# Fitting a minibinder to a bacterial nucleotidyltransferase domain

The surface this binder covered had two main parts: a helix with exposed methionine, phenylalanine and tyrosine side chains, and a neighbouring beta strand with backbone available for pairing. It belonged to a bacterial polymerase beta nucleotidyltransferase domain-containing protein.

Target sequence: MNKIYAEHEISGIVGPILKAYDVNRAWLFGSYARGDASEESDIDLRIEGGQIKGMFGLGRLYDELTSALKKPVDLVTTEALSHKANVHRVSRFRSNIEEEEKLIYEKQEY

The starting 80-residue minibinder: MEEQKELADEIIPPPNMVNRDGDYVKYTFLFPGGDELIIRVLEEGNRVRVIVDIISPNEKIRRYFYNLLDMIAKVAPMFQ

Computed backbone of the complex, before any changes:
Amino acid sequence: MNKIYAEHEISGIVGPILKAYDVNRAWLFGSYARGDASEESDIDLRIEGGQIKGMFGLGRLYDELTSALKKPVDLVTTEALSHKANVHRVSRFRSNIEEEEKLIYEKQEY
Amino acid sequence: MEEQKELADEIIPPPNMVNRDGDYVKYTFLFPGGDELIIRVLEEGNRVRVIVDIISPNEKIRRYFYNLLDMIAKVAPMFQ
């Protein structure tokens, strides 16, 4: 699908999926967070927490997100940022996220 | 196939990134010290193609990961 989503459209689509996985928070980053997304842009998402078991558990979440959005997704976990492992690659990636990210989902504590 | 994925999920923790790389879904694990484990998965009908890359400056770490993955492949028939 060659659509450029508004932020609230993305939030509305991913929210129910993230809730089903018990994700705590999610942020947009990249071009959608900056407001310069094109029809070819991937949707860049960072998630925190969740009941996600193993490699294929995260892959299943990825599949649900891409199917619902009908666009490629770059899915990143917060745990990558907290490891502080690779200064060259991880640091650059983390810096871009922290400068521009926008919160689009937060689990409701009721 | 789903049983094999459930078994793999008991051994392989969630990756740090998941994204599309051509026809493959790429799972990226980032480790302290700059090591990376990259697993690319392509499902082709009834078959699954898996490509594993280990990027590490330390040869002992690379050898350890390859040996571990080879052992897992012999127990879990997700590799062809």
């Amino acid at each position: 699908m060659n659509k450029i989503y508004a932020e609230h459209e993305i939030s509305g689509i991913v929210g129910p999926i993230l809730k089903a996985y018990d994700v705590n928070r999610a942020w947009l980053f990249g071009s959608y967070a900056r407001g310069d997304a094109s029809e070819e842009s991937d949707i860049d998402l960072r998630i925190e927490g969740g009941q996600i078991k193993g490699m294929f558990g995260l892959g299943r979440l990825y599949d649900e997100l891409t199917s619902a959005l009908k666009k490629p997704v770059d899915l990143v976990t917060t745990e990558a940022l907290s490891h502080k492992a690779n200064v060259h690659r991880v640091s650059r990636f983390r810096s871009n996220i922290e400068e521009e990210e926008k919160l689009i989902y937060e689990k409701q504590e009721y | 196939m789903e049983e094999q994925k459930e078994l793999a999920d008991e051994i392989i923790p969630p990756p740090n990134m998941v994204n599309r790389d051509g026809d493959y879904v790429k799972y990226t694990f980032l480790f302290p010290g700059g090591d990376e484990l990259i697993i690319r998965v392509l499902e082709e009908g009834n078959r699954v193609r898996v490509i594993v890359d280990i990027i590490s400056p330390n040869e002992k770490i690379r050898r350890y990961f390859y040996n571990l993955l080879d052992m897992i492949a012999k127990v879990a028939p997700m590799f062809q």

All structures here were predicted, and every binding outcome was computed from them rather than measured.

In the starting model, the binder's first helix lay against target Phe56, the following loop met target Met55, and its first strand paired with target Leu75 and Thr77. A script made each design by introducing replacements into the template, meaning the best design so far.

## The sheet and the first helix

A8V, F29I and L30P, applied to the starting binder, yielded a much looser predicted binder. Originally Ala8 had touched target Phe56, Phe29 target Met55, and Leu30 target Ala80. Afterwards the binder could not be placed reliably. Proline lacks a backbone NH and may have disrupted the second strand, though its effect was not isolated.

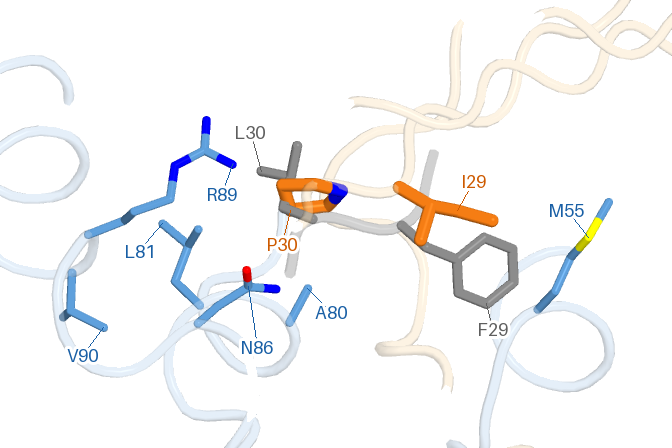
L30P and F29I near target Met55 and Ala80, with old side chains in gray, new ones in orange and target residues in blue. Throughout, dashed lines are the polar contacts of just the one model drawn; the text follows the consensus of the predictions, so the two can differ.

In a word, the prediction for K5L with N16W was worse. Binder Asn16 had made a backbone hydrogen bond with target Thr77, whereas tryptophan leaned on target Val76, Val90 and Phe93. Leucine lost the contact binder Lys5 had with target Phe56. The binder shifted, perhaps to accommodate the large ring.

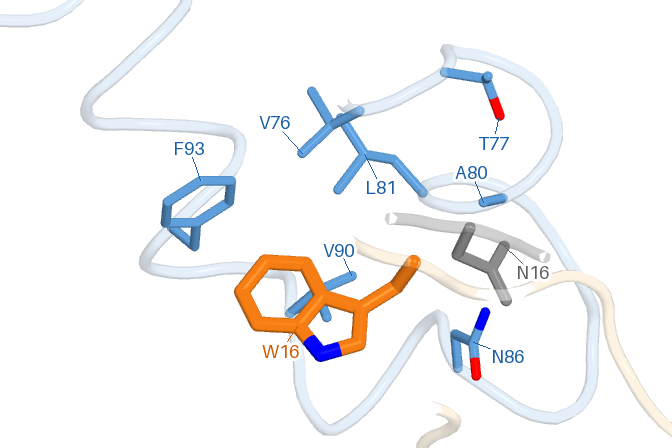
N16W beside target Val76, Thr77, Val90 and Phe93.

Engineered into the template, V18T and Y27H roughly preserved predicted binding. Threonine gave up valine's contact with target Leu58 but kept target Tyr62 and the backbone bond to Leu75. Histidine still met target Met55, though no longer Gly59. Similar shapes, one branched and one a flat ring, may have sufficed. The template stayed unchanged.

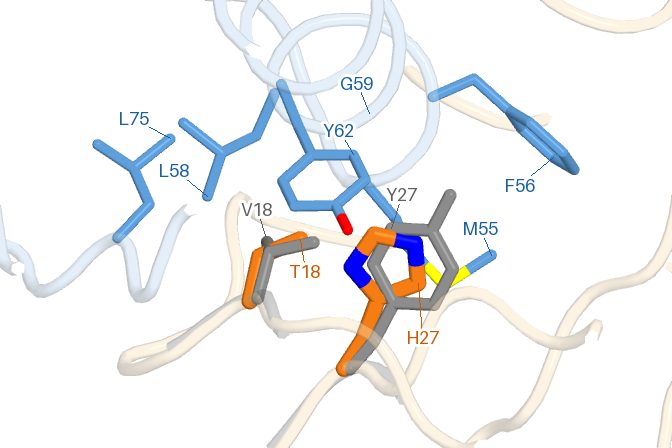
V18T and Y27H with target Met55, Leu58, Tyr62 and Leu75.

When D9Y and N19Y were applied, contact with the target was expected to weaken sharply, and no dependable arrangement emerged. Binder Asn19 had touched target Asp74, while binder Asp9 had hydrogen-bonded to the backbone of target Met55, Phe56 and Gly57. A carboxylate suits the free NH groups at the start of a helix, so losing this cap was a plausible cause.

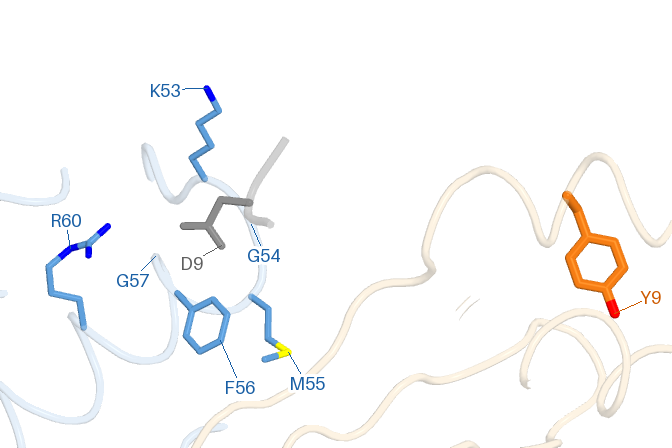
D9Y laid onto the earlier pose, beside target Met55, Phe56 and Gly57.

E10Q, V18A and F29L yielded a binder predicted to grip far less firmly than the template. Glutamine removed the charge behind binder Glu10's salt bridge to target Lys53. The other replacements shrank side chains that had covered target Leu58, Tyr62 and Met55. The model was too uncertain to show which loss mattered.

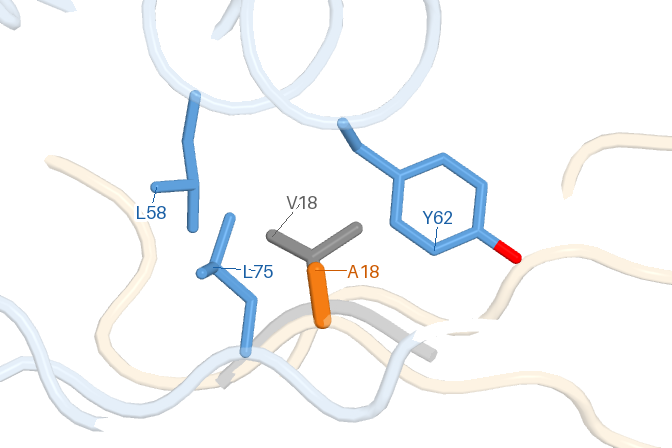
V18A near target Leu58, Tyr62 and Leu75.

## The loop and the strand edge

Q4M and P14I, applied to the template, yielded a tighter predicted binder. Binder position 4 had no steady contact before or after. Pro14 had touched only target Gly54, while isoleucine also reached target Ile52 and Thr77, suggesting that it filled space proline had left open. Both replacements were carried forward.

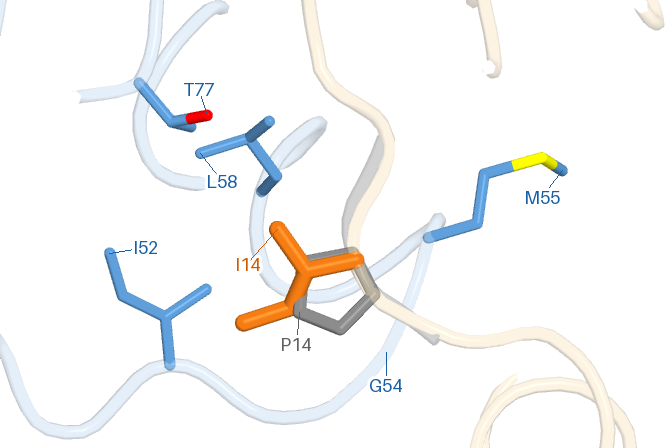
P14I among target Ile52, Gly54 and Thr77.

The short verdict on I12G with E36N was a far worse prediction, with no trustworthy placement. Binder Ile12 had held target Met55 through packing and a backbone hydrogen bond, and binder Glu36 had formed a salt bridge with target Arg89. Glycine may have slackened the loop as well as removing its side chain there, while asparagine removed the charge.

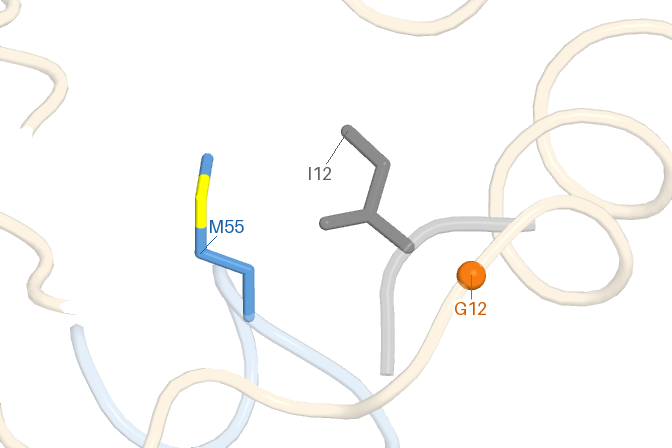
I12G laid onto the earlier pose, next to target Met55.

Built into the template, P15A, E36R and I39V greatly loosened modelled binding. Binder Pro15 had nestled against target Met55 and Leu58, but alanine made only a backbone bond to Met55. Valine lost isoleucine's contact with the same methionine, and arginine put a positive charge near target Arg89 in place of the salt bridge. The binder moved, shedding first-helix contacts.

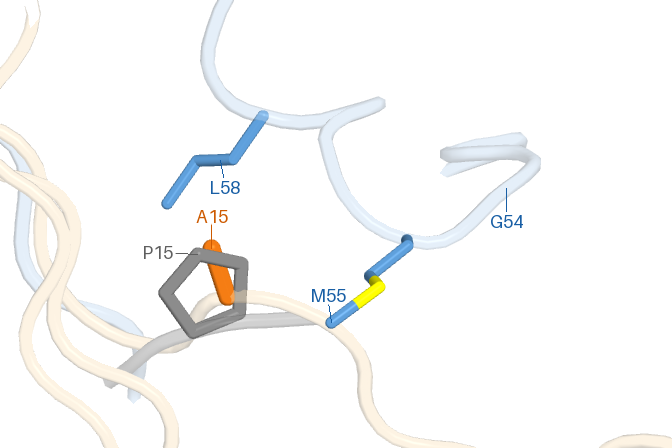
P15A beside target Gly54, Met55 and Leu58.

With N16D and P57K applied, contact with the target was expected to strengthen. Aspartate kept asparagine's backbone bond to target Thr77 and its packing against target Ala80, and binder position 57 made no steady contact either way. The contacts did not explain the gain. Both replacements joined the template.

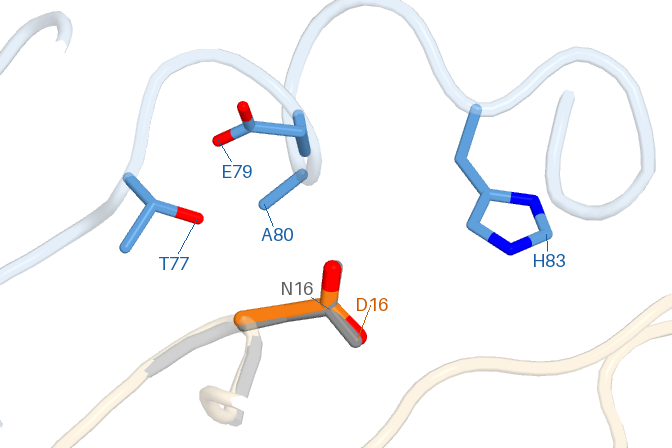
N16D near target Thr77, Ala80 and His83.

I12V, E43D and M78Y yielded a binder predicted to grip far more firmly. Valine retained isoleucine's packing and backbone bond with target Met55. Binder Met78 had rested on target Phe56 and binder Glu43 had grazed it, but neither successor did. Instead, binder Tyr27 and Leu68 reached that ring, and binder Met71 reached target Met55. This suggested a better fit around the exposed pair, though no single replacement could be credited. All three entered the template.

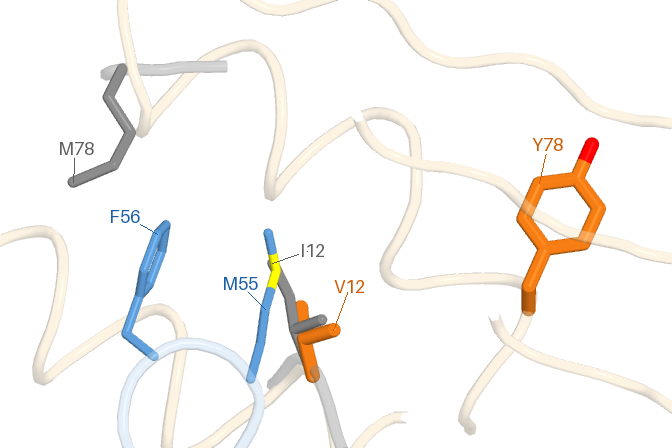
I12V and M78Y with target Met55 and Phe56.

## Around target Met55 and Leu58

N19G, F29W and I39K, applied to this template, yielded a much looser predicted binder with no reliable position on the target. Binder Asn19 had hydrogen-bonded to target Asp74, and binder Phe29 and Ile39 had both touched target Met55. A flexible glycine in the strand, a bulkier ring or a charge beside the methionine could each have hurt.

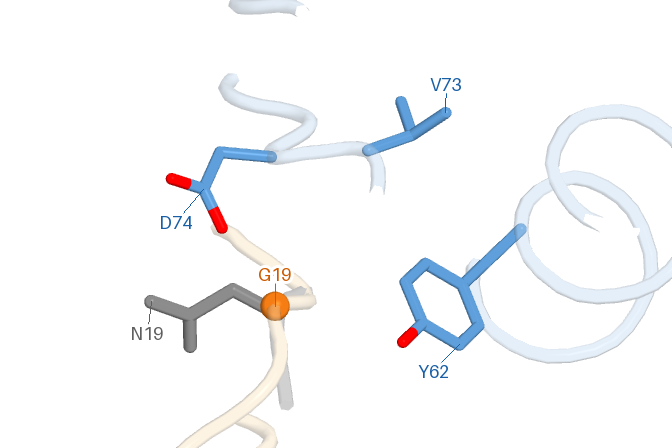
N19G near target Tyr62, Val73 and Asp74.

Summed up briefly, P13V, I14V and F29L were predicted to be far worse. Binder Pro13 had made a backbone bond to target Met55, against which binder Phe29 also lay, and Ile14 had touched target Ile52, Leu58 and Thr77. The new complex was too uncertain to read, but losing proline's stiffness may have unsettled the loop.

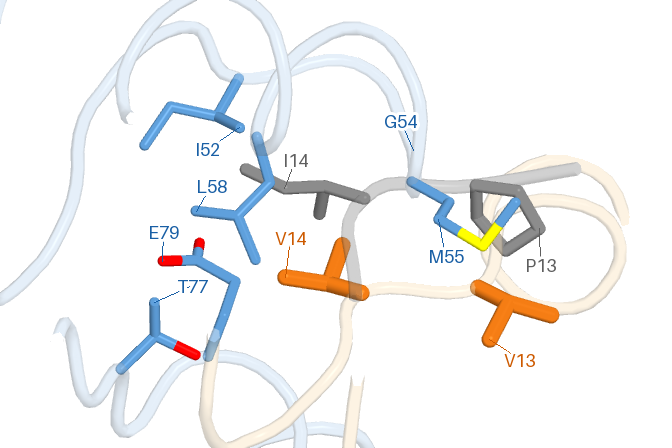
I14V and P13V near target Ile52, Met55, Leu58 and Thr77.

Engineered into the template, I14F, G34D and I55Y loosened predicted binding. Phenylalanine touched the same target residues as Ile14, and a hydrogen bond to target Thr77 passed from binder Pro15 to Asp16. Binder Asp34 gained a backbone bond to target Asn86, while binder position 55 remained out of contact. The ring may have fitted less comfortably, but the contacts gave no clear cause.

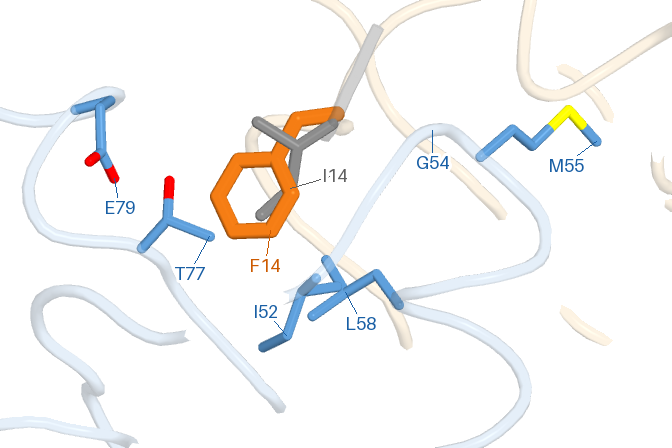
I14F among target Ile52, Leu58 and Thr77.

When P15M, I39V and K57Q were applied, contact was expected to weaken greatly. Where Pro15 had met target Met55, Leu58 and Thr77, methionine lay on target Val76 and Phe93 in a shifted complex. Binder Val39 still reached target Met55, and position 57 still had no steady partner. Both designs lacking Pro15 had moved, hinting that it set the loop's position, although both also carried I39V.

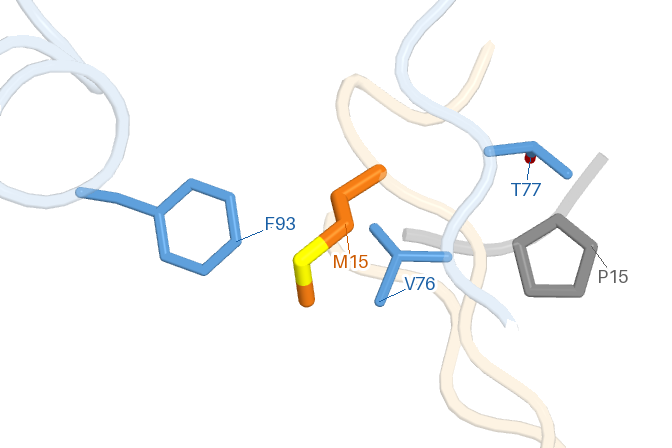
P15M near target Val76, Thr77 and Phe93, with the old binder laid onto the new pose.

F29Y, F31G and E36L yielded a binder predicted to grip about as firmly as the template. Tyrosine only brushed target Met55, where Phe29 had packed. Binder position 31 traded a faint contact with target His83 for one with Ala85, and binder position 36 had no steady contact before or after. None was retained.

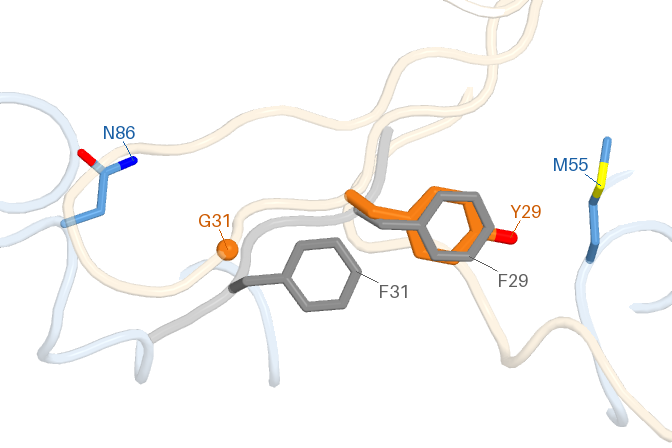
F31G and F29Y near target Met55 and Asn86.

I14V and F29Y, applied together, yielded a binder predicted to be roughly equivalent to the template, which stayed in place. Valine kept target Ile52 and Leu58 and exchanged Thr77 for Lys53 and Gly54, while tyrosine again just grazed target Met55. This tolerance pointed to P13V or F29L, alone or in combination, behind the earlier loss involving I14V.

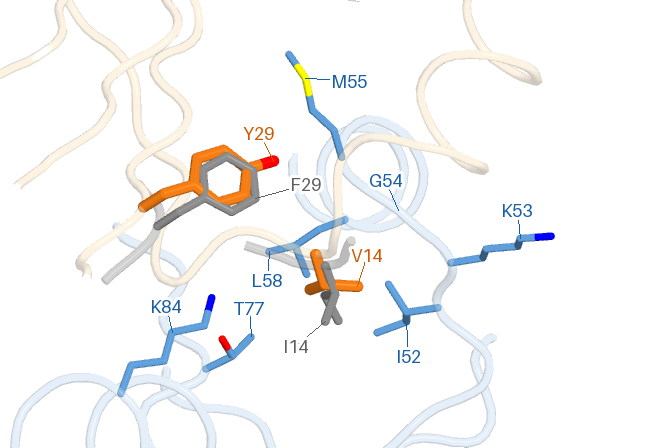
I14V and F29Y with target Ile52, Lys53, Met55 and Leu58.

## The loop entrance and the third strand

The prediction for L7E with V12I was, simply put, far worse. Binder Val12 had packed against target Met55 and bonded to its backbone, whereas isoleucine met target Phe56 instead. Binder Asp9 also lost its bond to target Met55. Position 7 made no steady contact in either form, but a charge there might have disturbed the binder's helix. Isoleucine had held target Met55 in earlier templates, so its size alone was an incomplete explanation.

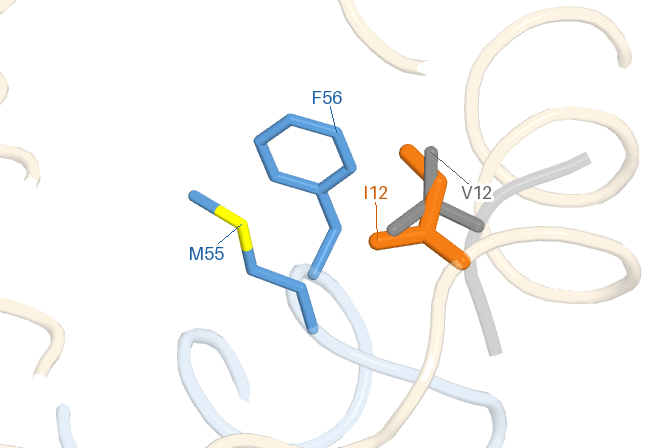
V12I beside target Met55 and Phe56.

Introduced into the template, G34L, D35Y and E36K left predicted binding about the same. None of these positions held the target steadily before or after, which probably explained their tolerance. Binder Pro32 gained a contact with target Asn86, but the replacements were not kept.

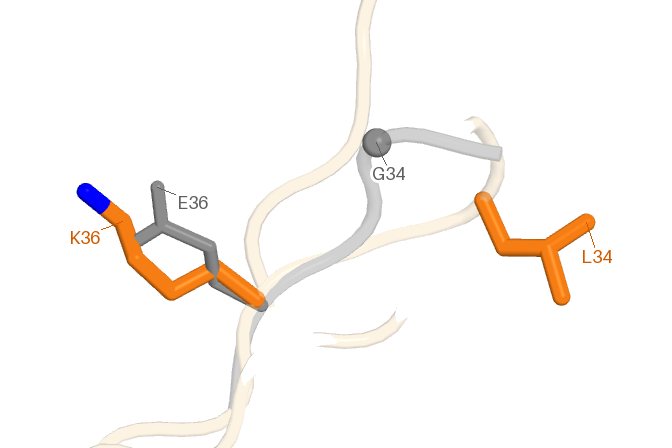
G34L and E36K, with the old binder laid onto the new pose and no target residue close enough to draw.

## The whole interface

The best design carried Q4M, I12V, P14I, N16D, E43D, P57K and M78Y. It was predicted to bind far better than the start, with a confidently modelled interface.

Its sequence: MEEMKELADEIVPIPDMVNRDGDYVKYTFLFPGGDELIIRVLDEGNRVRVIVDIISKNEKIRRYFYNLLDMIAKVAPYFQ

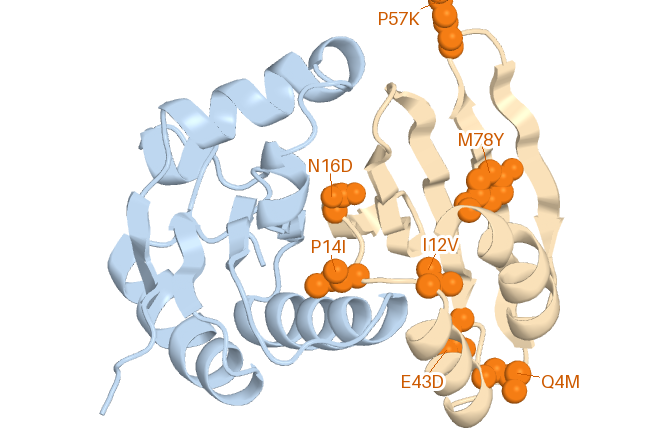
The final complex, with the target in pale blue, the binder in pale orange and side chains that differ from the start as orange spheres.

The predictions favored a hydrophobic enclosure for target Met55 and Phe56, supplied by binder residues including Val12, Tyr27, Phe29, Ile39, Val41, Leu68 and Met71. Beside it, they favored binder Asp9 capping the target helix, with binder Glu10 facing target Lys53. The preferred binder loop had valine at 12, prolines at 13 and 15, and a branched aliphatic side chain at 14. Binder Asp16 and Val18 then paired with the target strand, and threonine was tolerated at 18.

The changes to avoid, all inferred from designs with several replacements, were removing the binder's helix cap or loop prolines, placing glycine at 12 or 19, adding large rings at 14 or 16, and putting proline at 30 or a charge at 7 or 39. Binder positions 34 to 36 accepted very different side chains in the final template.